# A nanobody against an ATP synthase delta/epsilon domain

The target is the N-terminal domain of an ATP synthase F1 delta/epsilon subunit from the Patescibacteria group. The site spans its N-terminal segment, neighboring strands and an adjoining loop, mixing hydrophobic side chains with many acidic ones.

Target sequence: MIETEKEKILQVRINKATEVVWEGEALSVSSRNAKGEFDILGMHSNFICLVRDDPIKIIQLDGTSNTYNFKQSVLFVNNNTVKIYSNIE

Starting nanobody: QVQLVESGGGLVQPGGSLRLSCAASGFTSSYLVMGWYRQAPGKQRELVARFIVGSGPTYADSVKGRFTISGDNAKNTVYLQMNSLKPEDTAVYYCNAVIRDSSEGGRIEGYWGQGTQVTVSS

Predicted structure:
């Protein structure tokens, strides 16, 4: 048995240039890329995607929703870690 | 329309027990998270117990060993068993659920009940 509560919780960090815009625990991260809308939940496969001019929506563990609007972001998903690098040329 | 209705609150003496229930209706999907929060007068709402489906429960340090969160999927109901109650547990208790509605393309939303009063006093 290798499941734990931490395997359902995303650790999310949003970086913009030299600062951390937001960092915290989340249930999901959602946005839209060239292939359409997507949701990142716990225990996702690793992947990298580009988001341009679309909102990035973060749902926290109590269902609180936050939306971040950047011109361009690259999302790195590794296990339950989501790193978002925004306003990248 | 999703509705959460808490029940089971009341007045109880220190050392007593109460069982809170949260009945959910108005959805055709699955819970992602179920939780209980509480708010005492003049204080911020705080987590009491949370259960992430597919994981174990998490409790606030102040209630560990005294409170137990559980659920009955057949009744769409979440429970909070509260034992060894203390005056510090006096608060309005709120049910929280985060639900993914598969009929809406997997949209995730959080919902809150109206609260049930728990008073622990001699």
């Amino acid at each position: 048995m290798i499941e734990t509560e931490k395997e359902k919780i995303l650790q999310v960090r949003i970086n913009k240039a030299t600062e951390v815009v937001w960092e915290g625990e989340a249930l999901s991260v959602s946005s839209r890329n060239a292939k359409g809308e997507f949701d990142i939940l716990g225990m996702h496969s690793n992947f990298i995607c580009l988001v341009r001019d679309d909102p990035i929506k973060i749902i926290q563990l109590d269902g609180t929703s936050n939306t971040y609007n950047f011109k361009q972001s690259v999302l790195f998903v590794n296990n339950n870690t989501v790193k978002i690098y925004s306003n990248i040329e | 329309q999703v509705q959460l209705v808490e029940s089971g609150g009341g007045l109880v003496q220190p050392g007593g027990s109460l069982r809170l229930s949260c009945a959910a209706s108005g959805f055709t999907s699955s819970y992602l998270v179920m939780g209980w929060y509480r708010q005492a007068p003049g204080k911020q709402r705080e987590l009491v117990a949370r259960f992430i489906v597919g994981s174990g429960p998490t409790y606030a340090d102040s209630v560990k060993g005294r409170f137990t969160i559980s659920g009955d999927n057949a009744k769409n109901t979440v429970y909070l068993q509260m034992n060894s109650l203390k005056p510090e547990d006096t608060a309005v208790y709120y049910c929280n659920a985060v639900i993914r509605d598969s009929s809406e393309g997997g949209r995730i939303e959080g919902y809150w009940g109206q609260g049930t009063q728990v008073t622990v006093s001699s």

Residues are numbered sequentially along each chain, not by an antibody scheme. Every structure and binding effect here is computed, not measured.

At the start, the binder's Leu32, Val33 and Val98 gather on target Leu27, while CDR2 meets the N-terminal segment. Binder Asn96 and Trp112 contact target Asp62, and Arg100 pairs with target Asp39. Each design is compared with the parent sequence, the best so far, and edits always refer to the binder.

## CDR2 and the N-terminal segment

The first design, I52T + P57I + E104P, gives a predicted loss. Binder Ile52 lies against target Lys8 and Ile9, whereas the smaller, more polar threonine keeps only Ile9. The pose shifts, and although binder Phe51 reaches target Glu3, CDR2 loses hydrogen bonds to Thr4 and Glu5. Positions 57 and 104 make no lasting contact, but their proline changes could alter loop shape, so the blame stays shared.

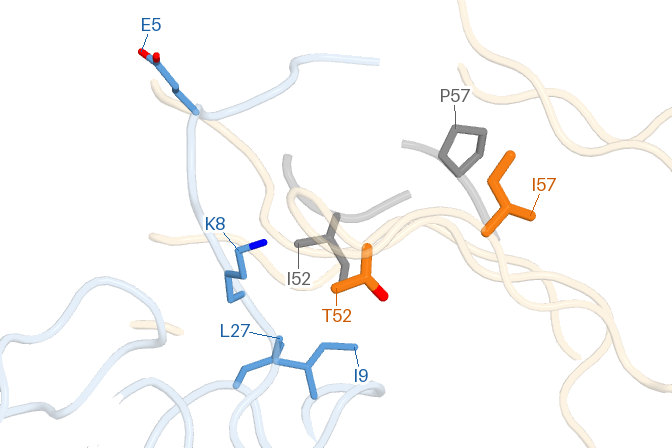
I52T and P57I near target Glu5, Lys8, Ile9 and Leu27, with old side chains gray, new ones orange and the target blue. In every panel, a dashed line is a polar contact in that particular model; a bond that most other predictions lack is treated as absent in the text.

L32I + R50K + N96D is expected to hurt badly. The binder can no longer be placed reliably. In the parent, Leu32 touches target Leu27, Arg50 grazes Leu61, and Asn96 hydrogen-bonds to the Asp62 backbone. An aspartate beside Asp62 could be repelled, though this design cannot separate the edits.

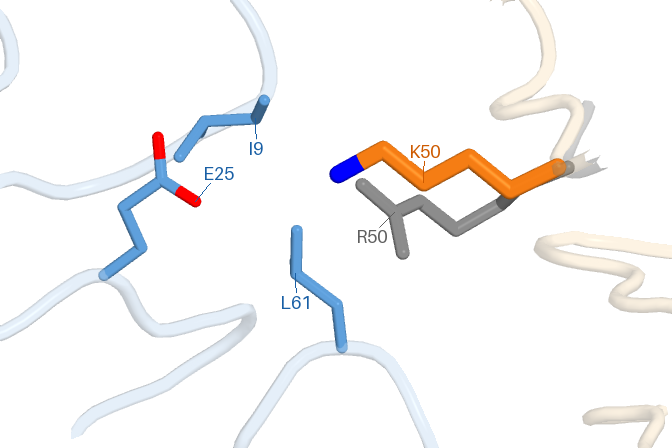
R50K, overlaid on the parent's pose, near target Ile9, Glu25 and Leu61.

With G54H + G56H + G106K, predicted affinity rises. Both CDR2 glycines only skim the target, while both histidines form backbone-to-backbone hydrogen bonds with target Glu3, and His56 also rests on Ile2. Lys106, like the glycine before it, hardly reaches target Asp39. The new backbone pairing plausibly outweighs the lost Ser55 bond to target Thr4 and Val98 contact with target Gly63, but no edit is tested alone. All three enter the parent sequence.

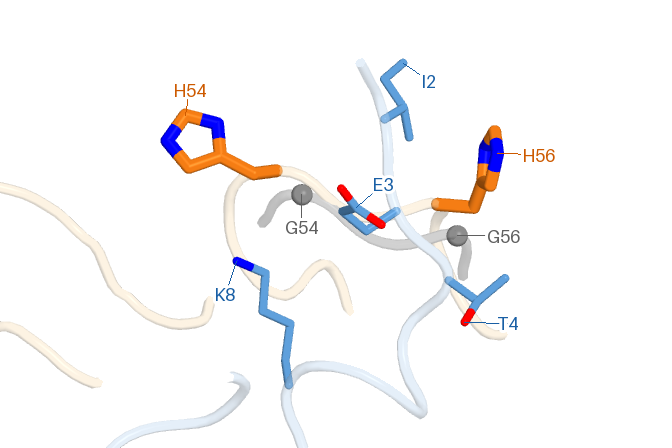
G54H and G56H beside target Ile2, Glu3, Thr4 and Lys8.

## CDR3 along the strands

N96M + K106N + E109Y is expected to reduce affinity. Methionine still touches target Asp62 but lacks Asn96's hydrogen bond to its backbone, and tyrosine gives up Glu109's salt bridge to target Lys57. Position 106 stays peripheral. Binder Trp112 picks up a bond to the Asp62 backbone and Val98 reaches target Ile59, apparently without making up the difference.

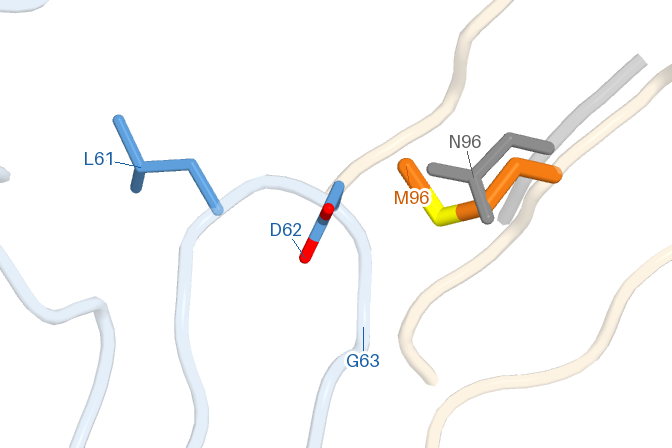
N96M beside target Leu61, Asp62 and Gly63.

V98L is predicted to destabilize the complex sharply. Leucine keeps valine's contact with target Leu27 and adds Ile59, but binder Trp112 comes off target Asp62. Leucine branches farther from the backbone than valine, and that shape may fit poorly here.

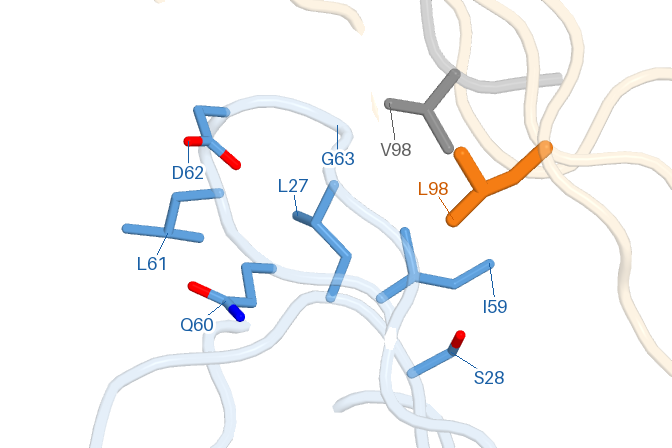
V98L among target Leu27, Ile59, Leu61 and Gly63.

For R100L, predicted affinity falls. Arginine forms a salt bridge with target Asp39, while leucine finds no steady partner. This acidic edge seems to favor a long, positive side chain.

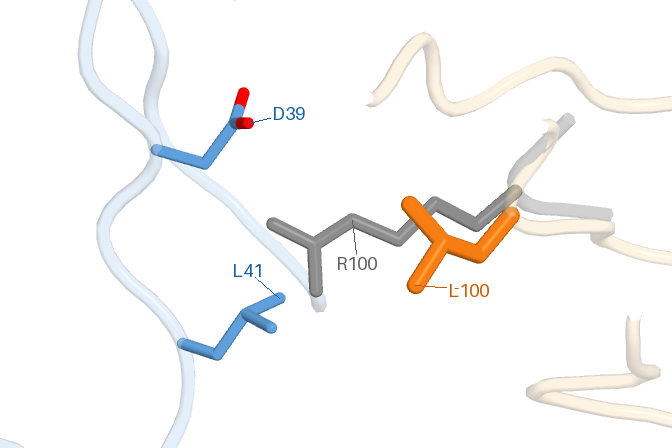
R100L near target Asp39 and Leu41.

## The N-terminal helix and the Leu27 surface

S55T leaves predicted affinity essentially unchanged. Serine only brushes the N-terminal segment, whereas threonine, with its added methyl, settles against target Thr4, Glu5 and Lys8. The extra contact brings no clear benefit, and the parent keeps serine.

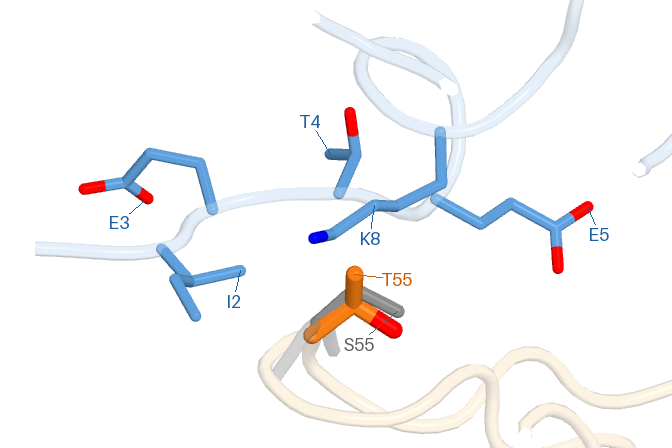
S55T beside target Thr4, Glu5 and Lys8.

V98I brings a predicted gain. Where valine touches only target Leu27, isoleucine also reaches Ile59, Leu61 and Gly63, and binder Ile108 now lies against target Asp39. Isoleucine adds a carbon while keeping valine's β-branch, which probably lets it fill this hydrophobic patch where leucine fits badly. The edit is carried forward.

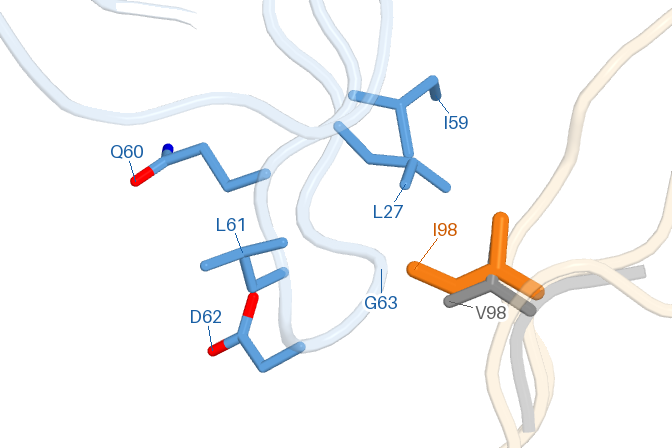
V98I among target Leu27, Ile59, Leu61 and Gly63.

A large predicted loss follows S55G. In the new parent, Ser55 sits against target Glu5, while glycine merely grazes Glu3 and Lys8. That seems too little contact to explain the drop, so added loop flexibility may contribute, consistent with threonine being tolerated.

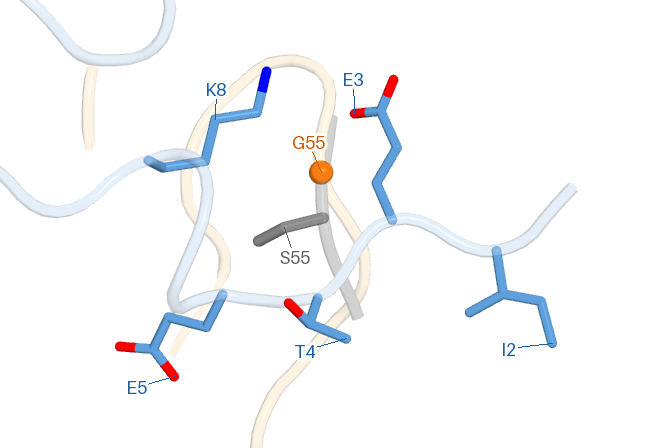
S55G beside target Glu3, Glu5 and Lys8.

S55D + R100A + I108L is expected to reduce affinity severely. No dependable pose emerges. Aspartate brings negative charge to a position touching target Glu5, and alanine cannot keep Arg100's bridge to Asp39. Leucine reshapes Ile108, which contacts target Asp39 and Ile59 and hydrogen-bonds through its backbone to Lys57. Any of these could contribute.

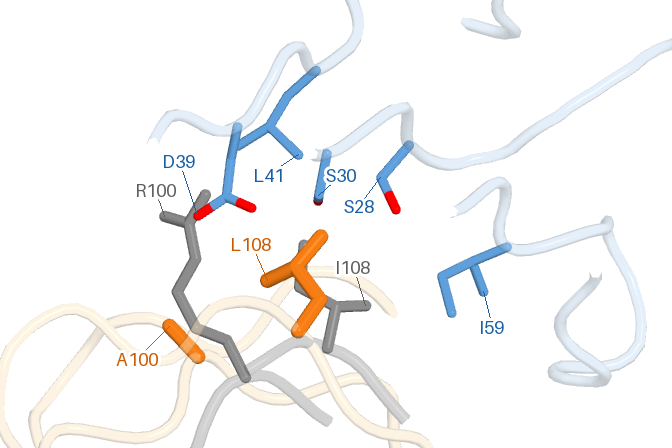
R100A and I108L near target Ser28, Ser30, Asp39, Leu41 and Ile59.

## Around Glu5, Leu61 and Asp62

With R50Y, predicted affinity falls steeply. Binder Arg50 by now forms a salt bridge with target Glu5 while lying against Leu61, and the tyrosine variant has no trustworthy pose. A neutral ring offers bulk but cannot replace the charge pair.

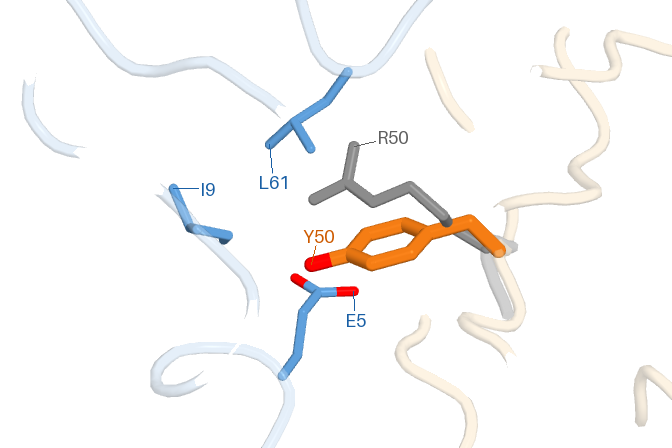
R50Y, overlaid on the parent's pose, near target Glu5, Ile9 and Leu61.

I98W is predicted to destabilize the complex greatly. Isoleucine nestles among target Leu27, Ile59, Leu61 and Gly63, whereas tryptophan leaves the binder's placement uncertain. The indole is probably too large for that space.

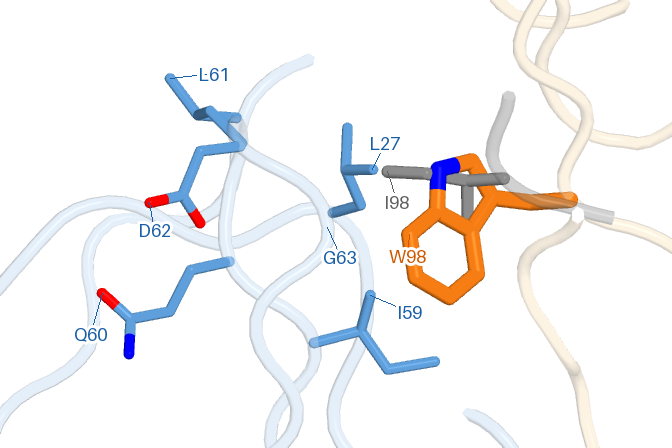
I98W among target Leu27, Ile59, Leu61 and Gly63.

S55Y + N96S + I98V gives a heavy predicted loss. Tyr55 extends serine's Glu5 contact to target Thr4 and Lys8 and hydrogen-bonds to Glu7. However, Ser96 hardly reaches target Asp62, losing asparagine's hydrogen bond, though binder Trp112 gains one to that backbone. Val98 keeps target Leu27 and Ile59 but loses Leu61 and Gly63. Undoing V98I probably accounts for part of the loss, and the other edits' shares are unknown.

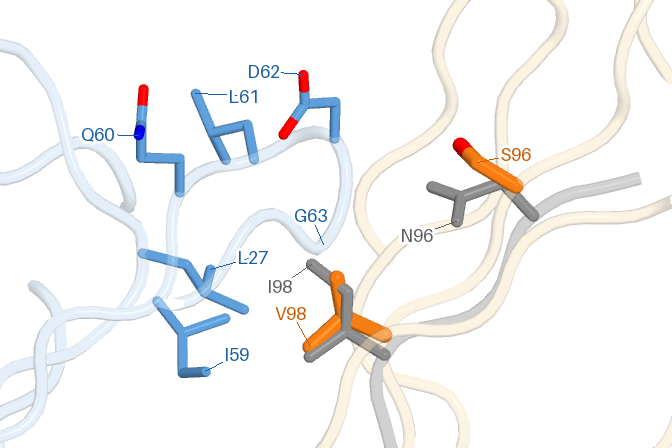
N96S and I98V near target Leu27, Ile59, Leu61, Asp62 and Gly63.

T58Q is expected to hurt. Threonine both touches and hydrogen-bonds to target Glu5, while the longer glutamine keeps only the touch, suggesting that the short hydroxyl is better placed. Binder Arg107 gains a salt bridge to target Asp39, but Trp112 loses Asp62.

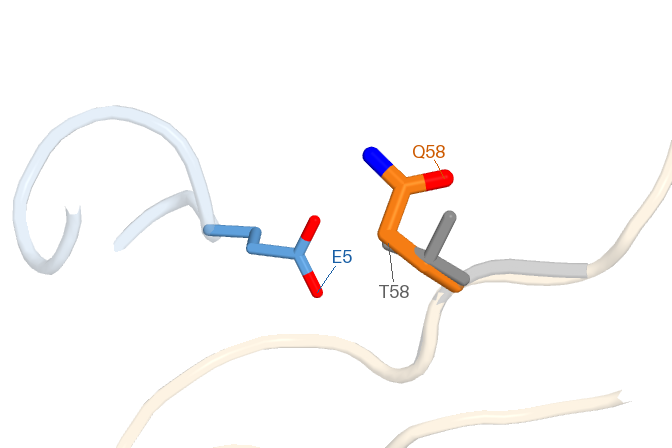
T58Q beside target Glu5.

R50M produces a large predicted loss. The model finds no convincing pose. Methionine could mimic arginine's aliphatic contact with target Leu61 but not its bridge to Glu5, so, as with tyrosine, the missing charge is a likely cause.

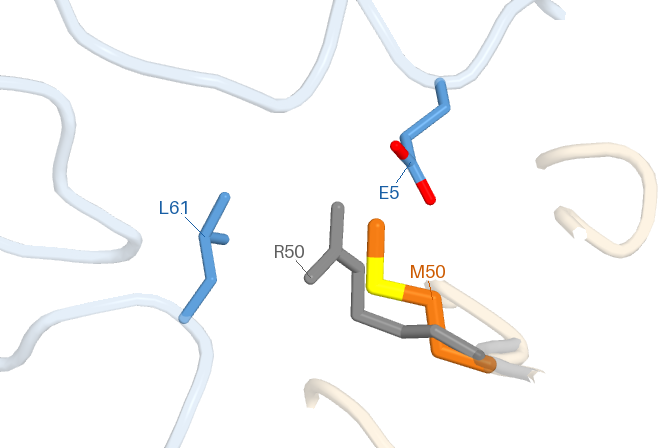
R50M, overlaid on the parent's pose, near target Glu5 and Leu61.

N96D alone is expected to reduce affinity drastically. Again the pose becomes unreliable. Aspartate is nearly asparagine's shape, but cannot donate its side-chain hydrogen bond to the target's Asp62 backbone, and it puts like charges together. This edit may have been enough to undermine the second design.

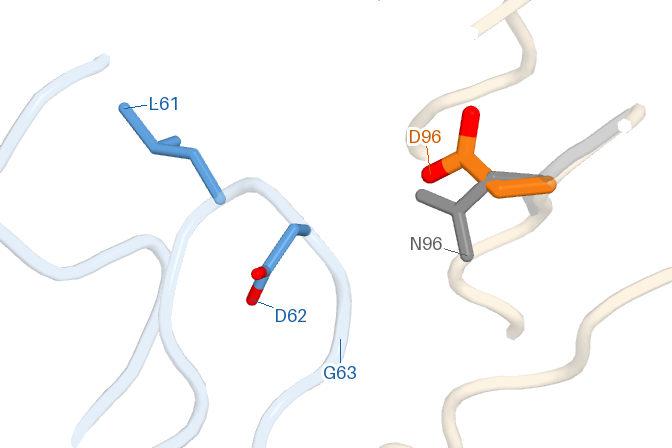
N96D, overlaid on the parent's pose, beside target Leu61, Asp62 and Gly63.

For I98F, predicted affinity drops sharply. Isoleucine's fit against target Leu27, Ile59, Leu61 and Gly63 gives way to an uncertain pose. Together with leucine and tryptophan, this suggests that shape matters here more than hydrophobic bulk.

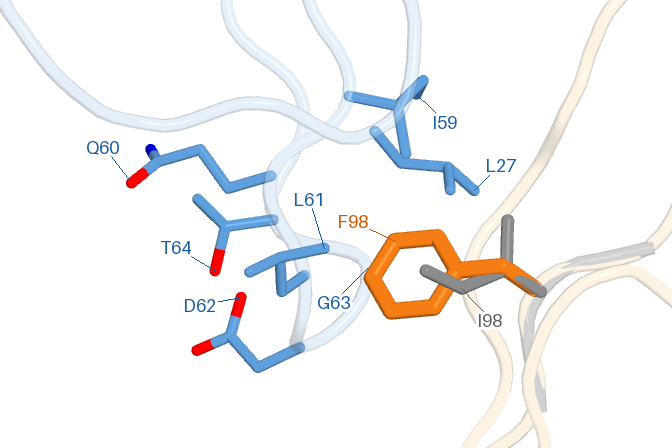
I98F, overlaid on the parent's pose, among target Leu27, Ile59, Leu61 and Gly63.

## The interface as a whole

The best design carries G54H + G56H + V98I + G106K. It is a large predicted gain over the start, with moderate confidence in the modelled interface.

Final nanobody: QVQLVESGGGLVQPGGSLRLSCAASGFTSSYLVMGWYRQAPGKQRELVARFIVHSHPTYADSVKGRFTISGDNAKNTVYLQMNSLKPEDTAVYYCNAIIRDSSEGKRIEGYWGQGTQVTVSS

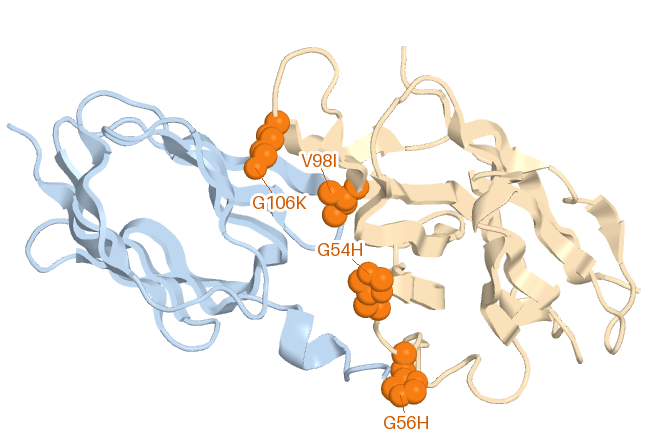
The final complex, target pale blue and binder pale orange, with side chains that differ from the start as orange spheres.

The predictions favor a β-branched aliphatic residue at binder position 98, preferably isoleucine, against target Leu27, Ile59 and Leu61. Around it, they favor polar partners matched to the target's acids: Arg50 and Thr58 for Glu5, Asn96 for the Asp62 backbone, and Arg100 for Asp39. Serine or threonine suits position 55. His56 against target Ile2 and Glu3, and Glu109 opposite target Lys57, also look useful, though both are tested only alongside other edits.

They disfavor leucine or aromatics at 98, aspartate at 96, glycine at 55, glutamine at 58, and neutral replacements for Arg50 or Arg100.